Nanobody designs against a clostridial HicB-like antitoxin

The target is the HicB-like antitoxin of toxin-antitoxin system domain-containing protein from Clostridia.

Target sequence: MYKENYDFPAIIINHSSDDYEIRIYDFKEVTVYDDNLDDCYSAIQEALEGEIYKYICLNKEIPKATSIEEISLDYNQTVFNIKINTEEAIKKSKRLGVIVPKEL

Starting nanobody, numbered sequentially rather than by an antibody scheme: EVQLLESGGGEVQPGGSLRLSCAASGFTISDYWMHWYRQAPGKQREWVSTIKPSGRTKYAESVKGRFTISRDNAKNTLYLQMSSLRAEDTAVYYCARSPSYRPNEFVWGQGTLVTVKP

The two are predicted to dock like this:
Amino acid sequence: MYKENYDFPAIIINHSSDDYEIRIYDFKEVTVYDDNLDDCYSAIQEALEGEIYKYICLNKEIPKATSIEEISLDYNQTVFNIKINTEEAIKKSKRLGVIVPKEL
Amino acid sequence: EVQLLESGGGEVQPGGSLRLSCAASGFTISDYWMHWYRQAPGKQREWVSTIKPSGRTKYAESVKGRFTISRDNAKNTLYLQMSSLRAEDTAVYYCARSPSYRPNEFVWGQGTLVTVKP
């Protein structure tokens, strides 16, 4: 069914001073931009939680995470694993009113 | 039901000041990214300012130093303090809410008109 926890590689892209992007490798449309790295980190956590919530609501299989060792990085990029607890993602997404589309 | 209601617009002389308000209902404004946008006649809607859940703020270059975004969490209300107003600031000003996850989830107010006259 669904795991209790998921780990996904997230790529931090430092475009320029005060211009950050964090992208989830296995969910290409899950990306955030901000001028503050801590706010960017918080935003990508919420975005991924919402995306996983949508998969669960639609009874869809969650993509298999790519291993960090398999990801090629450019000079301005770093990578880290972002951890999602499924129960917490559901609770937070419901509280924030995340809209579930008819299909992904 | 999620609603945003702007007020405080009106006519003002160049160099004048106005404070816009946006009363939010159906959600807690400190949980979201809150924004001001504006749309001048014949132009596309443009971003003005943002306050994030963290309290950190952002401003369009054209308004930096003249406008201040703020919120009163107890009143669930967003503000835009506008000073040193210019003719090019004439626009309908819109309050907006977004999650950090950006596309397709903006909620907009109906707008309040600001007119800067010579």

All structures and binding outcomes here are computed predictions, and none comes from an assay.

Consider a design that swaps the binder's S to T at position 100 and R to A at position 102, both in CDR3. Relative to the start, its predicted affinity is neither raised nor lowered. T100 keeps the serine's contact with target A43 and its hydrogen bonding to target E46, and also rests against E46. Position 102 has no lasting contact with either side chain. The start remains the running best.

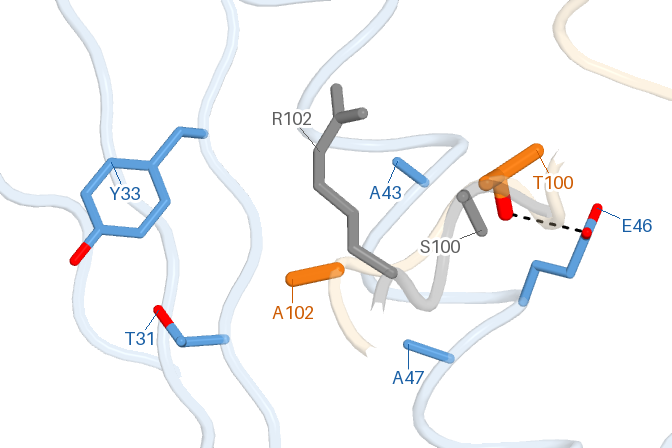
S to T at position 100 and R to A at position 102, with old side chains gray, new ones orange, and target residues including A43, E46 and A47 blue. Throughout, dashed lines are the polar contacts of just the one model drawn; the discussion ignores those that don't recur across predictions.

Once S to D at position 100 is introduced, the binder is predicted to bind about as before. The aspartate lets go of target A43 and E46, plausibly because it shares the glutamate's negative charge. This suggests that the serine's contacts are dispensable, but the swap gains nothing and is not kept.

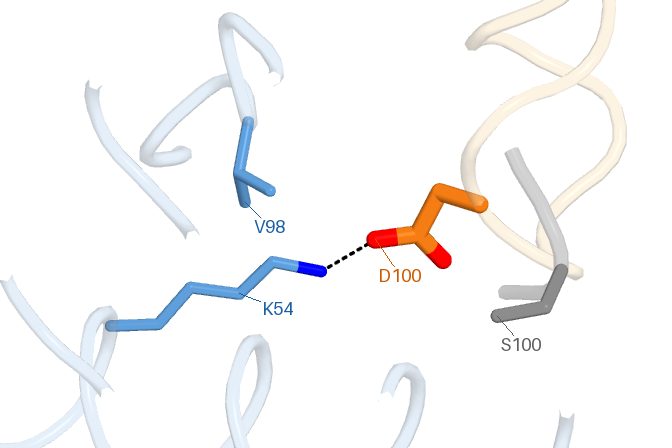
S to D at position 100, with the old binder laid onto the new pose and target K54 and V98 drawn.

Swapping Y to R at position 101 should make binding weaker. In CDR3, Y101 lies against A47 on a target helix, whereas the arginine lies against target Y33 instead. An aromatic ring probably covers the small, nonpolar alanine better than a flexible, charged side chain can. The tyrosine stays.

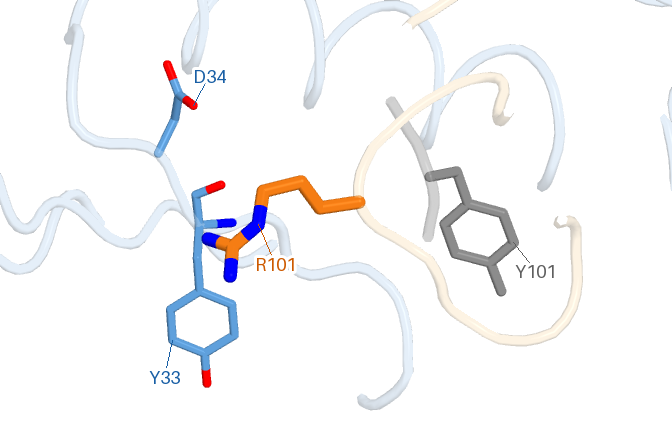
Y to R at position 101, with the old binder laid onto the new pose and target Y33 and D34 drawn.

What D to S at position 31, together with Y to R at position 101, does to predicted binding is reduce it sharply. In the running best, D31 of CDR1 contacts target L96, but this variant cannot be placed reliably on the target. It fares worse than the arginine swap alone, so losing D31 seems to add a cost, at least in this pairing. Neither swap is kept.

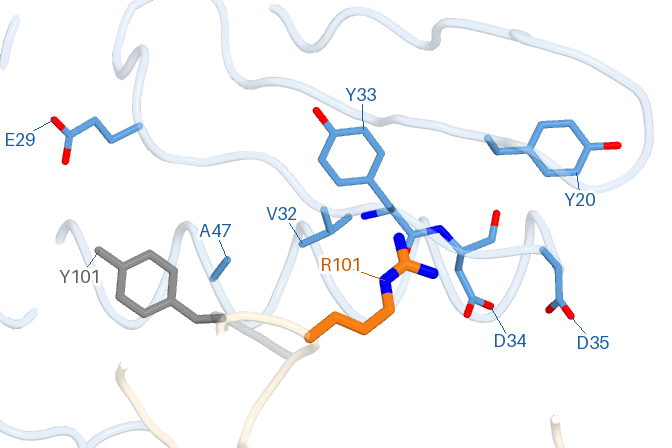
Y to R at position 101, with the variant laid onto the earlier pose near target Y33, D34 and A47.

Consider Y to K at position 32 in CDR1, with S to N at position 54 in CDR2. Predicted affinity is lowered. K32 still touches target L96 but lacks the tyrosine's hydrogen bond to its backbone, while N54 preserves the hydrogen bond to target D39. Elsewhere, binder R56 loses target N36, and binder R97 gains a hydrogen bond to the backbone of target G97. The contacts point more toward position 32, though the swaps are not separated, and both are dropped.

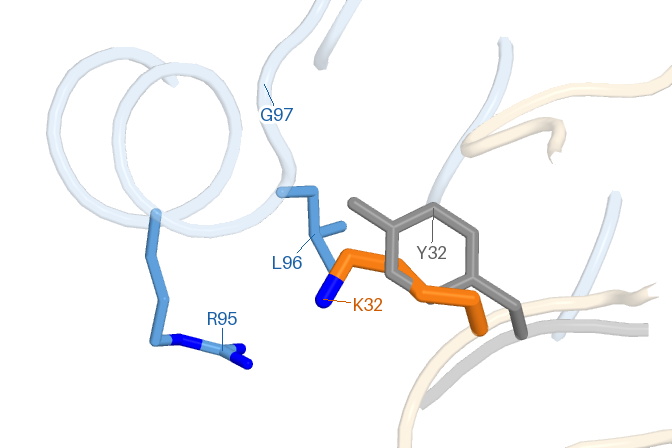
Y to K at position 32, beside target R95, L96 and G97.

Once R to Y at position 56 and R to L at position 102 are made, the binder is predicted to bind far more loosely. R56 in CDR2 normally hydrogen bonds to target N36 and forms a salt bridge with target D39, while R102 has no steady partner. The variant's pose is uncertain, but removing a positive charge beside an aspartate is a plausible cause. The running best is unchanged.

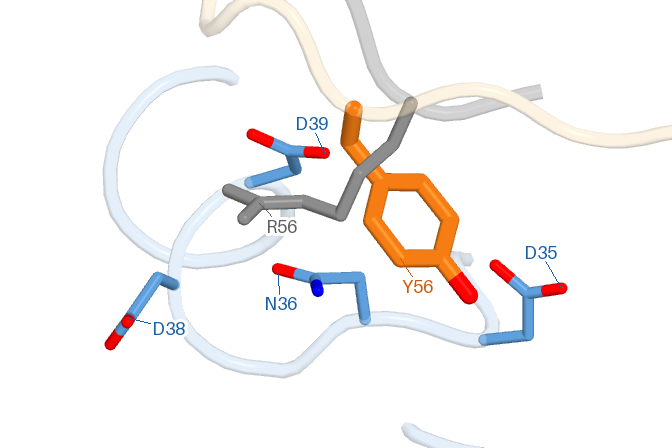
R to Y at position 56, beside target D35, N36, D38 and D39.

Adding R to H at position 56 and P to G at position 99 should weaken binding. The shorter, mostly neutral histidine hydrogen bonds to target D39, but gives up the salt bridge and the contact with target N36. Binder W33 also comes away from target D34. Glycine, like proline, only grazes target E46, though it may make CDR3 more flexible. Either swap could contribute, and neither is carried forward.

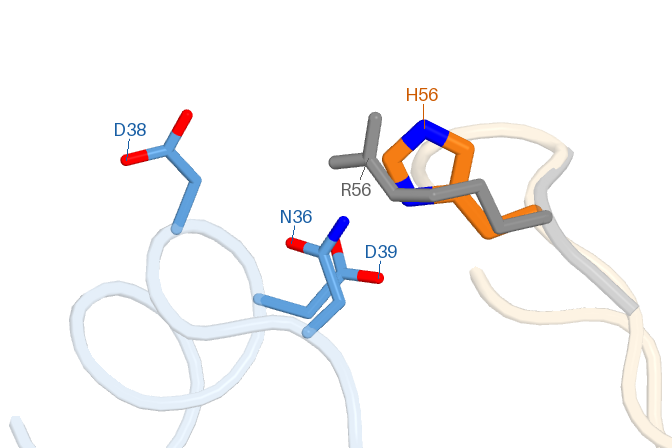
R to H at position 56, beside target N36, D38 and D39.

The computed effect of W to N at position 33, with K to Y at position 58, is to reduce binding greatly. In the running best, W33 of CDR1 leans on target D34, and K58 of CDR2 pairs with that aspartate's charge and touches target D35. No dependable pose emerges for the variant. Losing both bulk and positive charge at this acidic patch may be the reason, and both swaps are set aside.

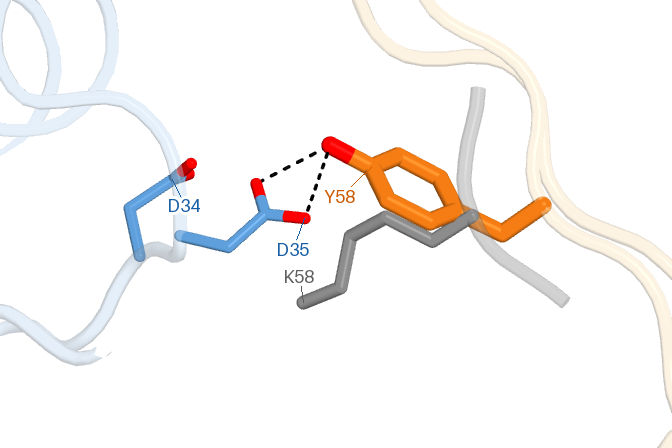
K to Y at position 58, beside target D34 and D35.

Consider P to L at position 99. Relative to the running best, predicted affinity is raised. The CDR3 proline only brushes target E46, and the leucine brushes both E46 and target L96. A longer nonpolar side chain may suit that leucine, or the loop may settle better without proline, but such light contacts do not fully explain the gain. This design becomes the running best.

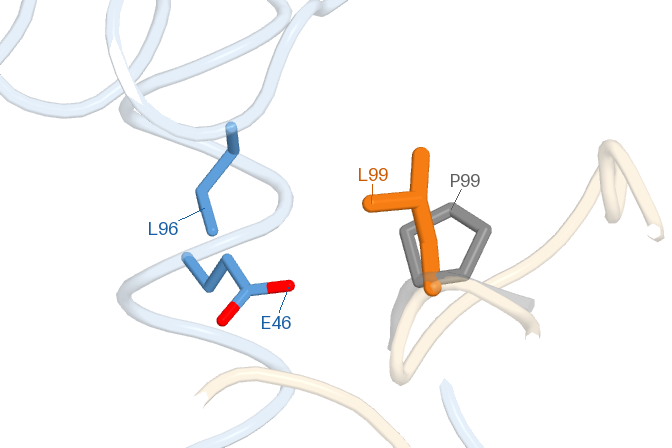
P to L at position 99, beside target E46 and L96.

Once Y to T at position 32 is added, the modelled binder holds the target more loosely. Threonine scarcely reaches target L96 and makes no hydrogen bond to its backbone. The pose shifts: binder S100 loses target A43 and E46, and binder Y101 loses E46 too. New contacts, from binder W33 to target A43 and from binder R97 and L99 to target L96, apparently do not compensate. Y32 is retained.

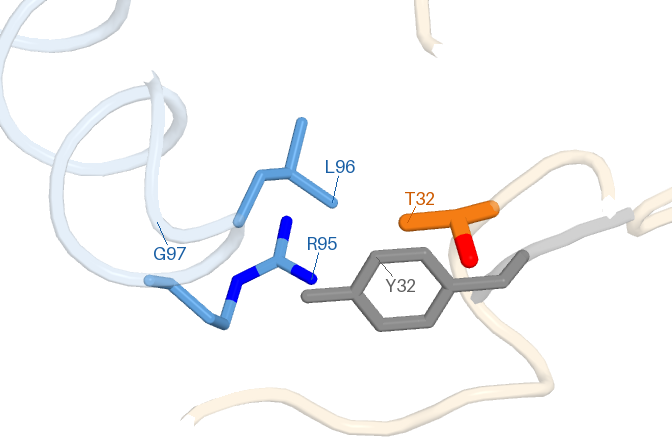
Y to T at position 32, beside target R95, L96 and G97.

Adding K to N at position 52 and R to Y at position 56 should make binding much weaker. In the running best, K52 forms salt bridges with target D34, D35 and D39, and R56 also pairs with D39. The variant has no trustworthy pose to compare. Neutralizing these CDR2 residues probably removes much of the attraction to the aspartates, and the pair is discarded.

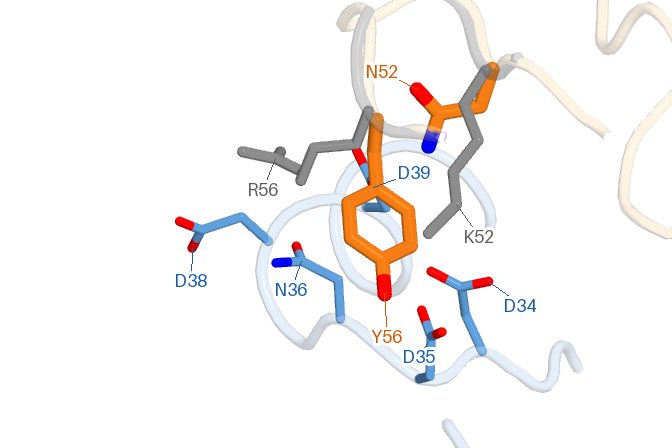
K to N at position 52 and R to Y at position 56, with the variant laid onto the earlier pose near target D34, D35, N36 and D39.

What L to S at position 99 and E to R at position 105 do to predicted binding is reduce it substantially. S99 loses the leucine's light touch on target E46 and L96. Further along CDR3, R105 only skims target I99, against which the glutamate rested, and binder K58 loses its salt bridge to target D34. Poorer packing and the charge reversal may both matter, so the cause is unresolved. Neither swap stays.

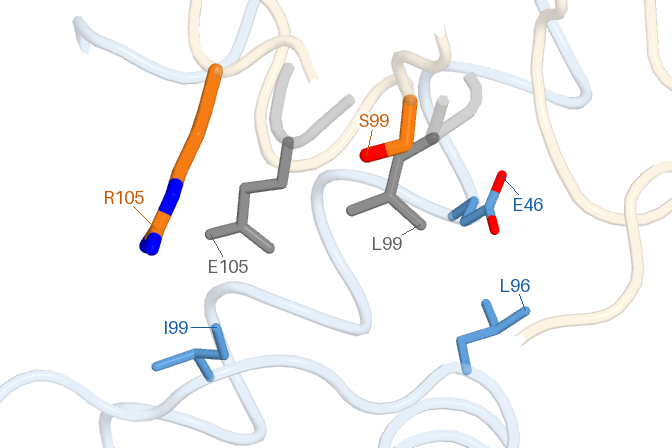
L to S at position 99 and E to R at position 105, with target E46, L96 and I99.

Consider W to Y at position 33 in CDR1, with P to T at position 53 in CDR2. Computed affinity rises above that of the running best. Binder Y33 makes only glancing contact with target D34 and D39, and position 53 has no stable contact before or after. Binder L99 now sits against target L96, while binder K58 loses its salt bridge to target D34. The loops may be seating differently, but the contacts give no clear explanation and neither swap can be credited alone. Both join L99 in the running best.

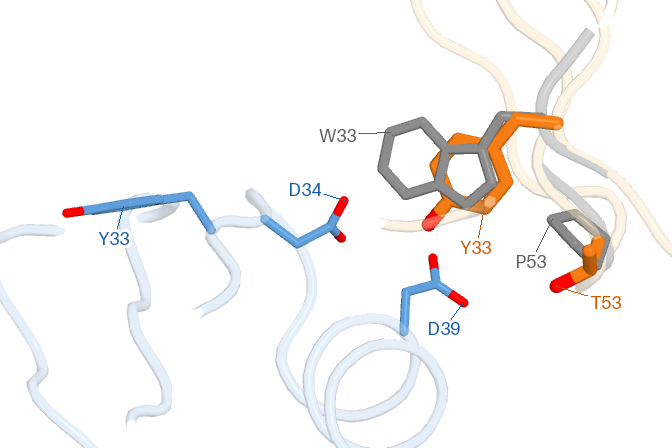
W to Y at position 33 and P to T at position 53, with the target's Y33, D34 and D39.

Once Y to Q at position 32 and R to K at position 56 are introduced, the binder is expected to bind far more loosely. The original residues hold target L96, N36 and D39, and the variant cannot be positioned with confidence. Lysine keeps the charge but lacks arginine's broad hydrogen-bonding group, and glutamine lacks the ring. Either loss could be responsible, and both swaps are left out.

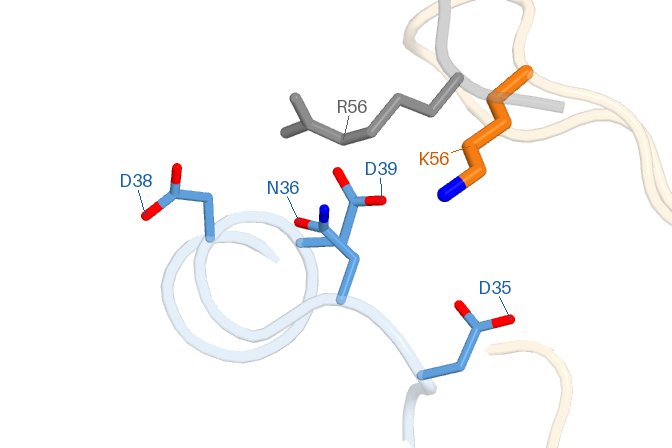
R to K at position 56, beside target D35, N36, D38 and D39.

Swapping Y to N at position 32 should make binding weaker. Asparagine hardly meets target L96, and although binder R97 picks up a hydrogen bond to that residue's backbone, the tyrosine's bond and packing are gone. As with threonine, a small polar side chain seems unable to replace a ring tipped with a hydroxyl. The running best stands.

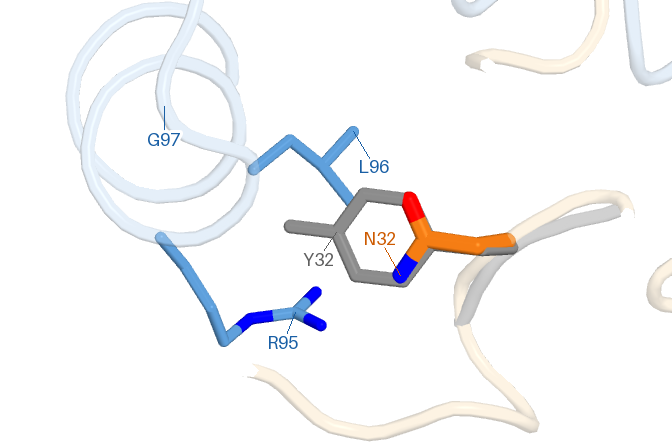
Y to N at position 32, beside target R95, L96 and G97.

The predicted effect of S to T at position 100, with Y to F at position 101, is a large reduction in binding. T100 still touches target A43 and hydrogen bonds to target E46, and F101 still covers target E46 and A47, so the contacts do not explain it. T100 is tolerated in its earlier pairing, which casts suspicion on the missing tyrosine hydroxyl, but that swap is never tried alone. Neither is kept.

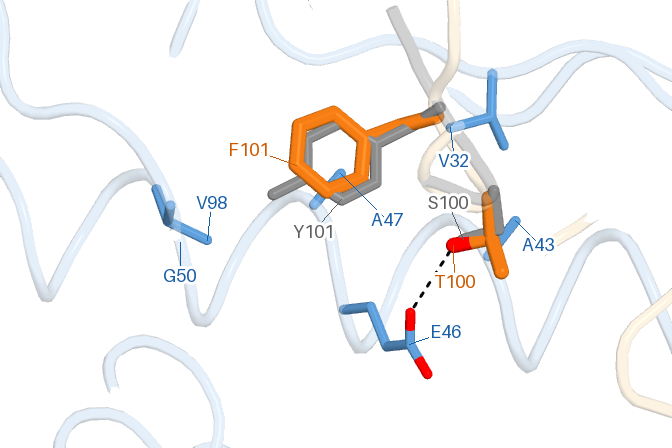
S to T at position 100 and Y to F at position 101, with target residues including A43, E46 and A47.

The best design overall carries P to L at position 99, W to Y at position 33 and P to T at position 53. It is predicted to bind far better than the start, and its interface is modelled with confidence.

Final sequence: EVQLLESGGGEVQPGGSLRLSCAASGFTISDYYMHWYRQAPGKQREWVSTIKTSGRTKYAESVKGRFTISRDNAKNTLYLQMSSLRAEDTAVYYCARSLSYRPNEFVWGQGTLVTVKP

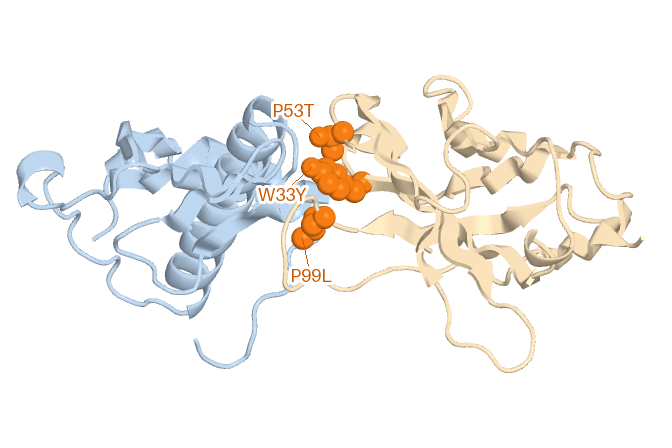
The whole final complex, with the target pale blue, the binder pale orange and the side chains that differ from the start as orange spheres.

The predictions favor a binder that meets target D34, D35, N36 and D39 with a positively charged, hydrogen-bonding CDR2: K52 and R56 for salt bridges, supported by S54 and K58. Around target L96 they favor tyrosine at binder position 32, for packing and a backbone hydrogen bond, and leucine at 99, with binder D31 also pairing with target R95. Binder Y101 covers the target helix at E46 and A47, and binder E105 rests on target I99. Binder Y33 and T53 are favored as a pair despite little direct contact, while positions 100 and 102 appear more tolerant.

The predictions argue against lysine or small polar residues at position 32 and against arginine at 101. Designs that replace binder D31, K52, R56, K58 or E105, or put phenylalanine at 101, are also disfavored, although that evidence comes only from paired swaps.